# A nanobody on the surface of a DUF1292 protein

The nanobody covered a patch of a Bacillales DUF1292 domain-containing protein where short strands met a helical face, with acidic loops on either side. Binding was assessed only in silico, so all structures and outcomes here are a model's predictions rather than measurements.

Target sequence: MNETYRETSGLTEAFGPDLILEDERGHEEHYRVVTEMEIDQQHYAVLRLHGDPDEEAFLFRVVPDGDGFIVEDVEDDDEWERAAEVYRQIVCRH

Starting nanobody: QVQLVESGGSLVQPGGSLRLSCAASGRTSSLLAMGWFRQAPGKEREFVAAIRLSSGSTNYADSAKGRFTLSRDNTKNTVYLQMNSLKPDDTAVYYCAAMDLIPKNWRPRFFAYWGQGTQVTVSS

Residues are numbered sequentially along each chain, not by an antibody scheme. At the start, the binder's CDR3 loop set Leu101 in a pocket formed by target Val46, Ala57, Trp80, Ala84 and Tyr87. Its Lys104, Arg107 and Arg109 faced acidic helix residues, while CDR2 met the target loop around Asp54. Each trial applied swaps to the incumbent, the best design so far, and was compared with it.

## The strand and the helix flank

Trial 1 combined R27W and I102W and was predicted to impair binding. Trp27 lay against target Val91 and Cys92, which arginine had only grazed. Trp102 kept isoleucine's contacts with target Glu56 and Phe58 and its backbone hydrogen bond to Ala57. Binder Met99 left target Trp80, but salt bridges formed elsewhere, so the contacts did not clearly explain the decline.

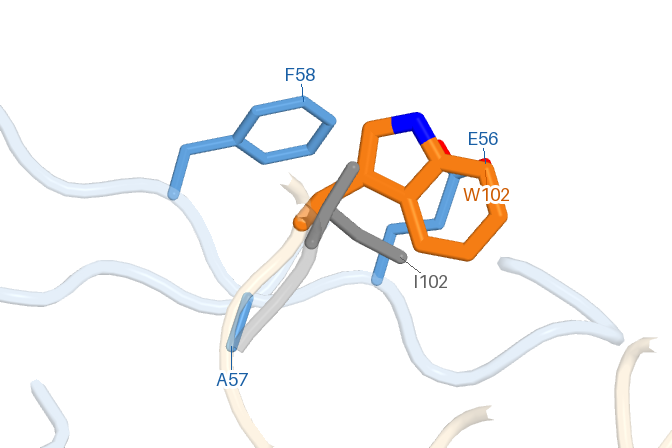
I102W beside target Glu56, Ala57 and Phe58, with the old side chain gray, the new one orange and target residues blue. Dashes in these pictures mark polar contacts in a single prediction; the text follows the consensus of the predictions, so the two can differ.

In trial 2, S29V, M99V and D100K sharply reduced predicted binding. Position 29 made no lasting contact in either form. The shorter Val99 lost methionine's contact with target Trp80, and Lys100 gave up aspartate's contact with target Arg88. A positive charge placed near that arginine may have been repelled.

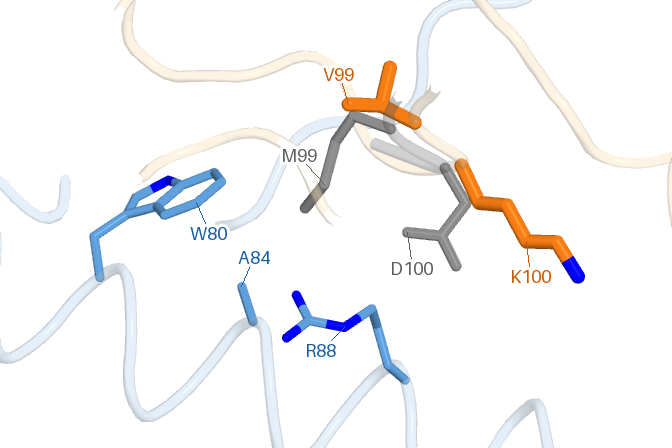
D100K and M99V with target Trp80, Ala84 and Arg88.

## The hydrophobic pocket

L32G, R52D and L101Y, in trial 3, were predicted to destabilize the complex greatly. No reliable binding arrangement emerged, so only the old contacts could guide interpretation. Glycine removed the side chain touching target Ala57, aspartate reversed the charge paired with target Glu56, and tyrosine may have fitted leucine's pocket poorly.

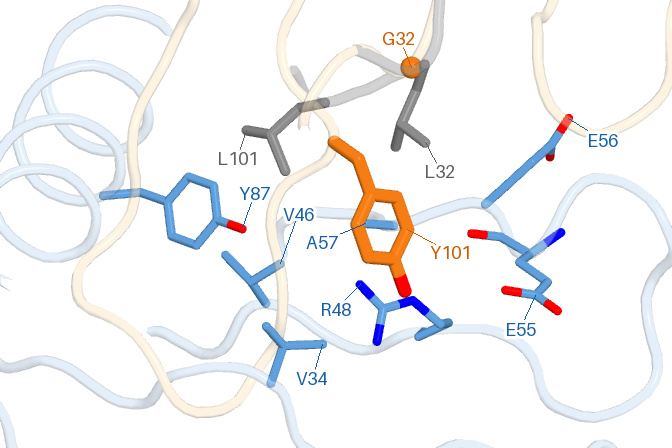
L101Y and L32G, overlaid on the earlier pose, near target Val46, Ala57 and Tyr87.

Trial 4 introduced D100W, I102Y and F110N, and predicted binding fell steeply. The nanobody's placement became uncertain. Binder Phe110 had rested on target Asp77 and Trp80, and a small polar amide seemed a poor substitute for its ring. The new aromatics at 100 and 102 could also have crowded the interface.

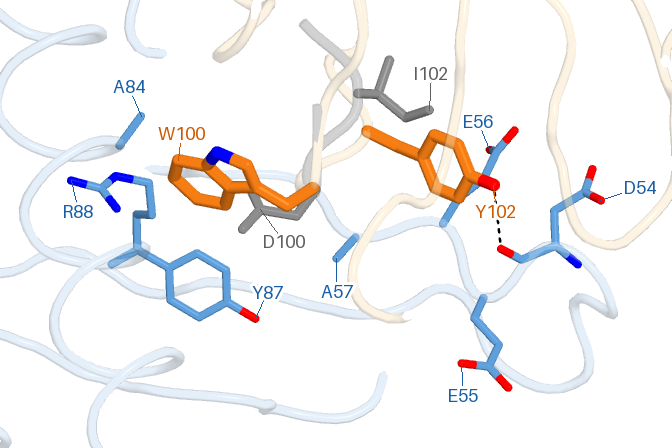
I102Y and D100W with target Glu56, Ala57 and Arg88.

Trial 5 paired L101M with A112S and was predicted to impair binding severely. Even these mild swaps left no dependable pose. Methionine is hydrophobic but lacks leucine's branched shape, which may have mattered in the pocket, while serine added a hydroxyl where alanine had touched target Arg88.

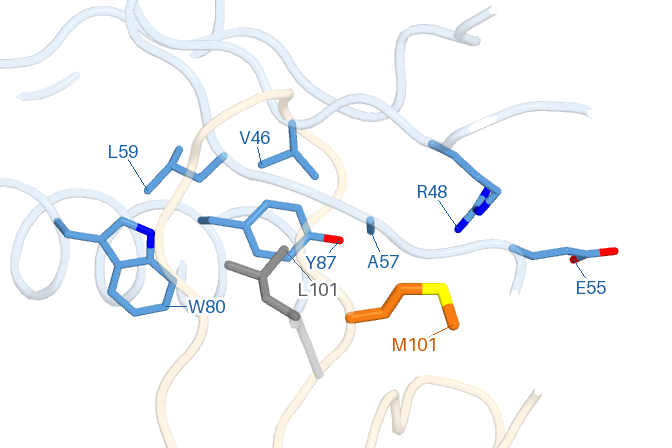
L101M, overlaid on the earlier pose, among target Val46, Ala57, Trp80 and Tyr87.

## The acidic loop and its neighbors

Trial 6 paired R52Y with I102M and was predicted to improve binding. Tyr52 gave up arginine's salt bridge to target Glu56 and lay against Asp54. Met102 kept isoleucine's contacts and also packed against target Ala57, perhaps because a flexible chain could follow the strand. Binder Asp100 gained a salt bridge to target Arg88, and binder Lys104 a hydrogen bond to the target's Val74 backbone, although Met99 lost its contact. Neither swap could be credited alone, and both passed into the new incumbent.

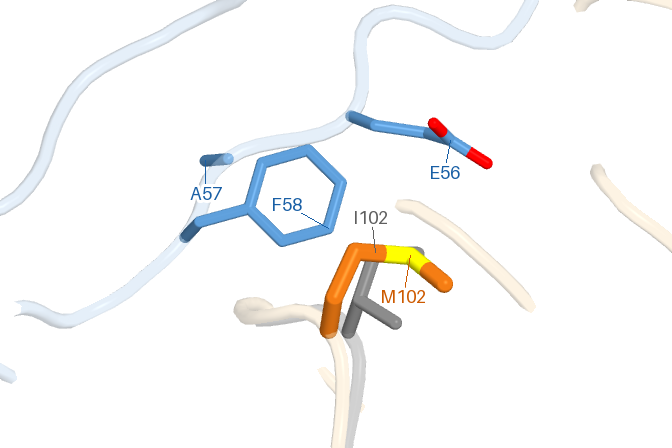
I102M against target Glu56, Ala57 and Phe58.

With S54F and F110Y in trial 7, predicted binding was greatly reduced. Phe54 traded serine's hydrogen bond to the target's Pro53 backbone for packing on Asp54 and Glu55. Tyr110 hydrogen-bonded to target Asp77 and still touched Trp80, but no longer Glu81. Binder Lys104 also left Trp80, suggesting that the new bond did not repay disturbed packing on the helix.

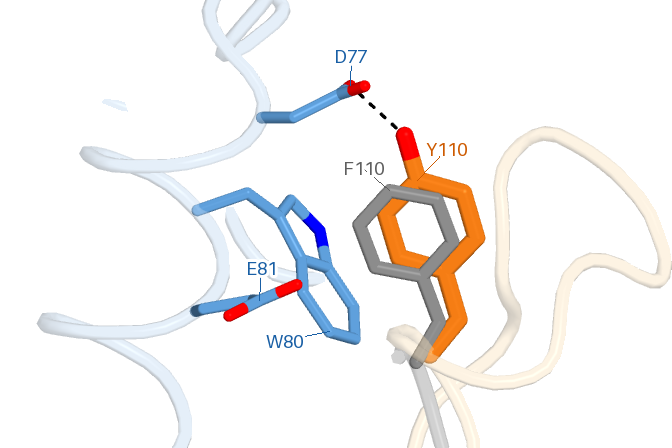
F110Y beside target Asp77, Trp80 and Glu81.

Trial 8 brought L32F, Y52E and S55H, which together were predicted to stabilize the complex. Phe32 covered target Glu56 and Ala57, whereas leucine had touched Glu55 and Glu56, and binder Met102 ceded its packing on Ala57. The ring may have covered the strand better. The other swaps offered no evident benefit: Glu52 left target Asp54 and sat near the like-charged Glu56, and His55 lost serine's contacts with target Pro53 and Asp54. All three were carried forward.

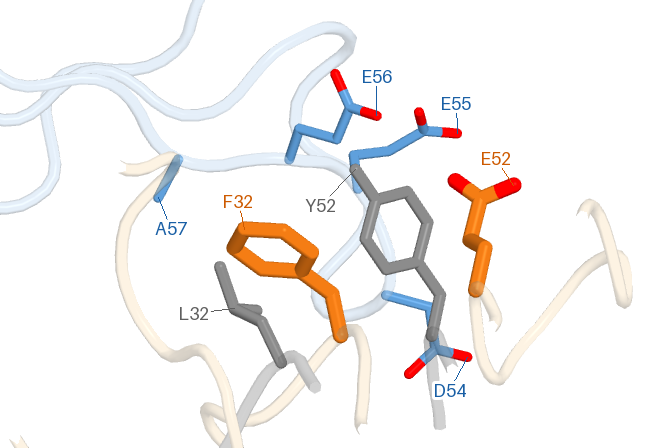
L32F and Y52E near target Asp54, Glu55, Glu56 and Ala57.

## The helix face

R27Y, M102L and F110R, in trial 9, were predicted to impair binding heavily. No pose could be trusted. Binder Arg27 had hydrogen-bonded to the backbone of target Val91, and leucine put a branch back into the side chain beside the strand. Arginine at 110 might seem suited to the acidic helix, but it removed a ring from target Trp80.

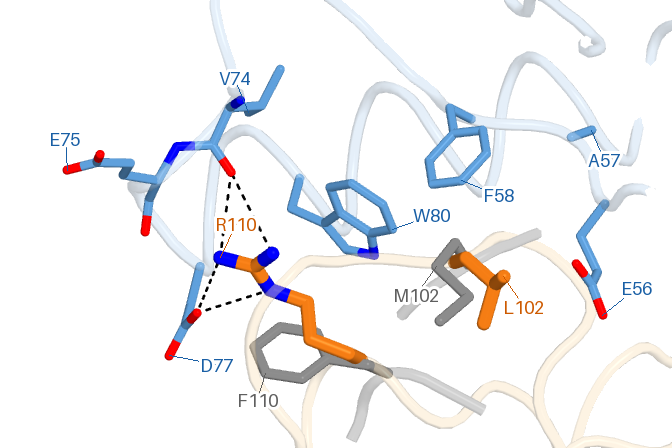
F110R and M102L with target Glu56, Phe58, Asp77 and Trp80.

Trial 10 combined D100E, P103S and F110Y, and predicted binding dropped markedly. The docking was unresolved. Glutamate kept the charge facing target Arg88 but lengthened its reach. Binder Pro103 had only brushed target Trp80, though its rigid ring may have shaped CDR3, and Tyr110 again added a hydroxyl at the helix.

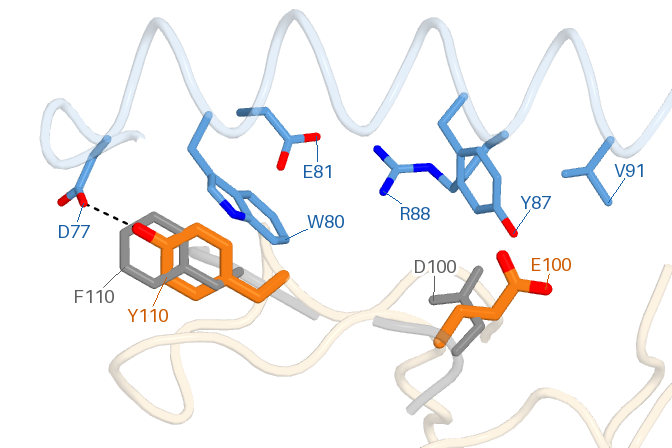
F110Y and D100E near target Asp77, Trp80, Glu81 and Arg88.

In trial 11, D100Q, F110M and A112Q were predicted to destabilize the complex strongly. The model found no convincing placement. Neutral glutamine could not reproduce the salt bridge to target Arg88, Gln112 added bulk beside that same residue, and methionine lacked phenylalanine's flat face.

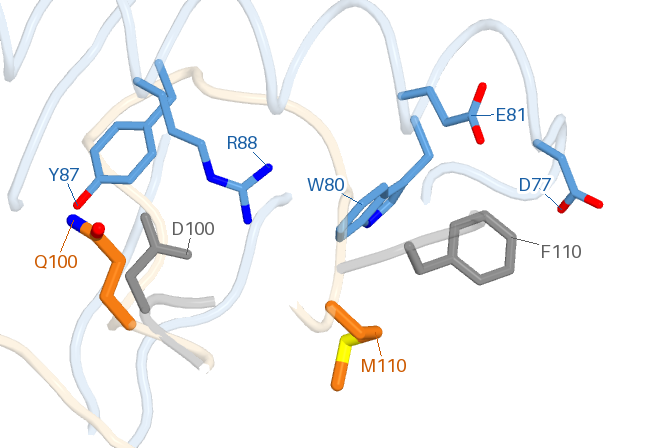
F110M and D100Q, overlaid on the earlier pose, with target Trp80, Glu81 and Arg88.

Predicted binding after D100N, L101Q and R109P, in trial 12, was far lower. With the pose in doubt, several causes were plausible. Asparagine removed the charge paired with target Arg88, glutamine made the pocket residue polar, and proline eliminated arginine's salt bridges to target Asp77, Asp78 and Glu81.

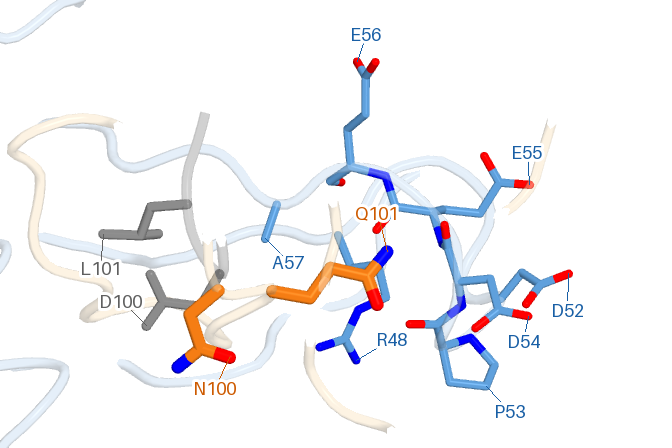
L101Q and D100N, overlaid on the earlier pose, near target Glu55, Glu56 and Ala57.

## Around Ala57 and Trp80

Trial 13 made the swaps F32V, L101M and A112Y, which greatly reduced predicted binding. No secure pose remained. Valine offered less surface to target Glu56 and Ala57, methionine again reshaped the pocket residue, and tyrosine may have been too large beside target Arg88.

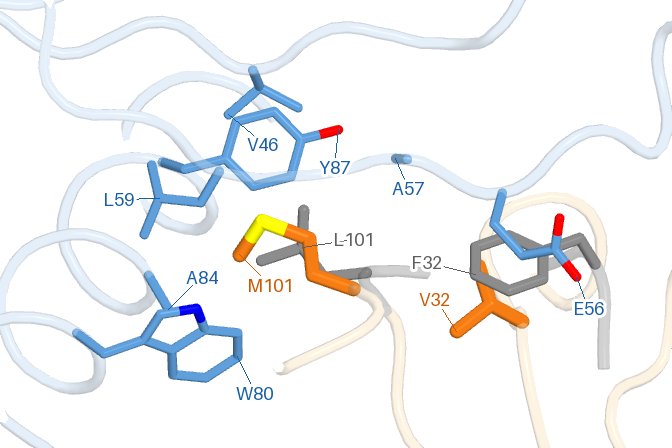
L101M and F32V with target Val46, Glu56, Ala57 and Trp80.

K104Y and F110I, in trial 14, were predicted to impair binding severely. The nanobody's position was again uncertain. Lysine had laid its chain on target Trp80, paired with Asp77 and hydrogen-bonded to the backbones of Val74 and Glu75, a combination tyrosine was unlikely to match. Isoleucine kept position 110 hydrophobic but not aromatic.

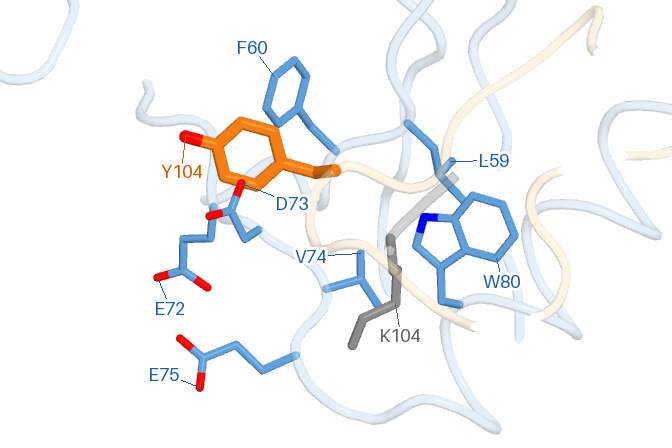
K104Y, overlaid on the earlier pose, near target Val74, Glu75 and Trp80.

Trial 15 combined F32W, F110M and Y113F, and predicted binding was sharply reduced. No reliable interface could be read. Tryptophan enlarged the ring over target Ala57, and binder Tyr113 had made only a glancing contact with target Arg88. Replacing Phe110 was a likely contributor, since every variant altered there had fared poorly.

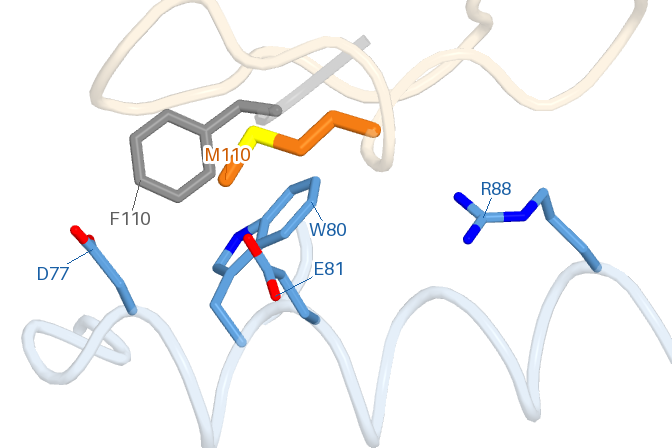
F110M beside target Asp77, Trp80 and Glu81.

In trial 16, F32T, D100Y and F110T were predicted to destabilize the complex substantially. The binding mode was left undefined. Small polar threonines replaced the rings on target Ala57 and Trp80, probably sacrificing packing, while tyrosine removed the charge opposite target Arg88.

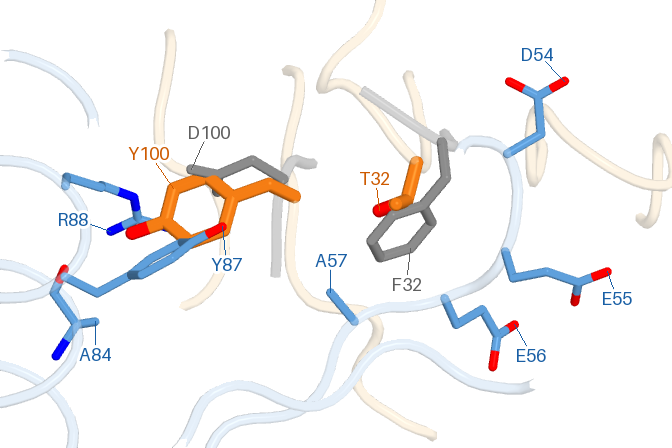
F32T and D100Y, overlaid on the earlier pose, with target Glu56, Ala57 and Arg88.

## The pocket and its acidic rim

Trial 17 paired L101R with R107N and was predicted to impair binding greatly. It yielded no credible pose. Burying arginine in the hydrophobic pocket would probably be costly, and asparagine could not keep the salt bridge from position 107 to target Asp77.

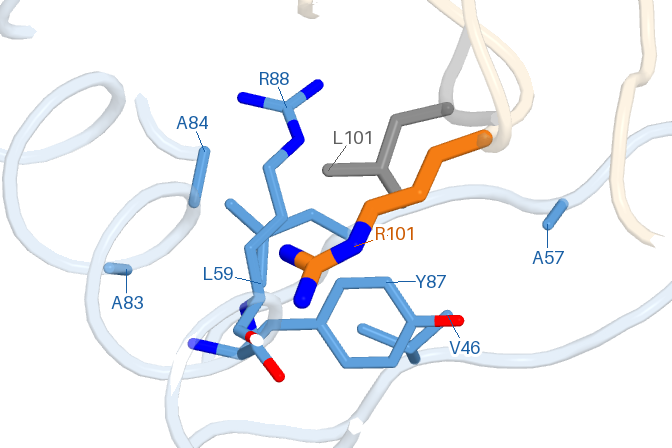
L101R, overlaid on the earlier pose, among target Val46, Ala57, Ala84 and Tyr87.

With S29N, L101I and R107L in trial 18, predicted binding fell steeply. Position 29 still made no lasting contact. Ile101 touched target Trp80, Ala84 and Tyr87 but missed Val46 and Ala57, suggesting that its branch, nearer the backbone, kept it from spanning the pocket. Leu107 lost arginine's salt bridge to target Asp77, and binder Arg109 lost its own. Hydrogen bonds from binder Arg27 and Lys104 to target Val91 and Val74 also disappeared.

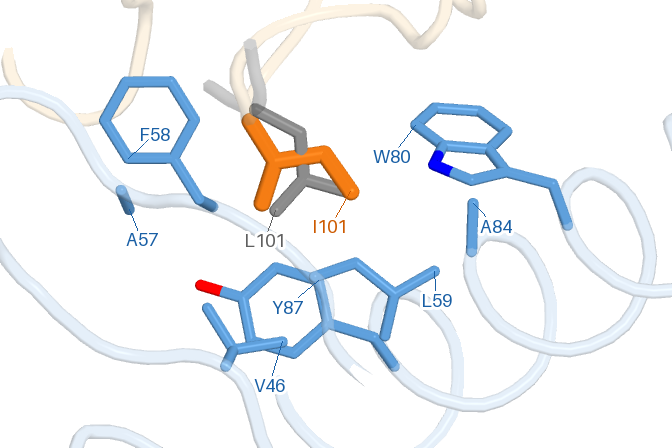
L101I among target Val46, Ala57, Trp80, Ala84 and Tyr87.

## The interface as a whole

The best design came from trial 8 and differed from the start by L32F, R52E, S55H and I102M. Its predicted binding was greatly improved over the starting nanobody's, and its interface was modelled with confidence.

Final nanobody: QVQLVESGGSLVQPGGSLRLSCAASGRTSSLFAMGWFRQAPGKEREFVAAIELSHGSTNYADSAKGRFTLSRDNTKNTVYLQMNSLKPDDTAVYYCAAMDLMPKNWRPRFFAYWGQGTQVTVSS

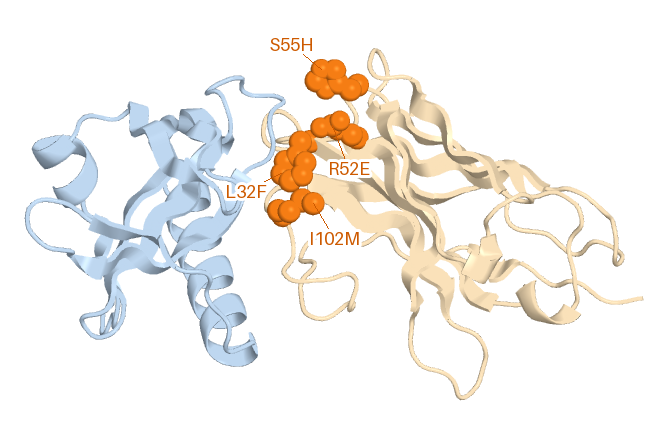
The whole final complex, with the target pale blue, the binder pale orange and side chains that differ from the start as orange spheres.

Because swaps always came in groups, the preferences of single positions remain inferences. The predictions favored a binder anchored by CDR3, with Leu101 spanning the pocket from target Val46 and Ala57 to the helix, and Phe110 resting on target Trp80. They favored matched charges around that core: binder Asp100 opposite target Arg88, and binder Lys104, Arg107 and Arg109 against the acidic patch centered on target Asp77. Along the target's strand, the favored combination was a flexible Met102, keeping the backbone hydrogen bond to Ala57, and an aromatic Phe32. CDR2 appeared more tolerant, accepting even an acid at position 52.

The predictions argued against replacing binder Asp100, Leu101 or Phe110, even with close chemical relatives, against enlarging Ala112, and against removing the positive charges that faced the target's helix.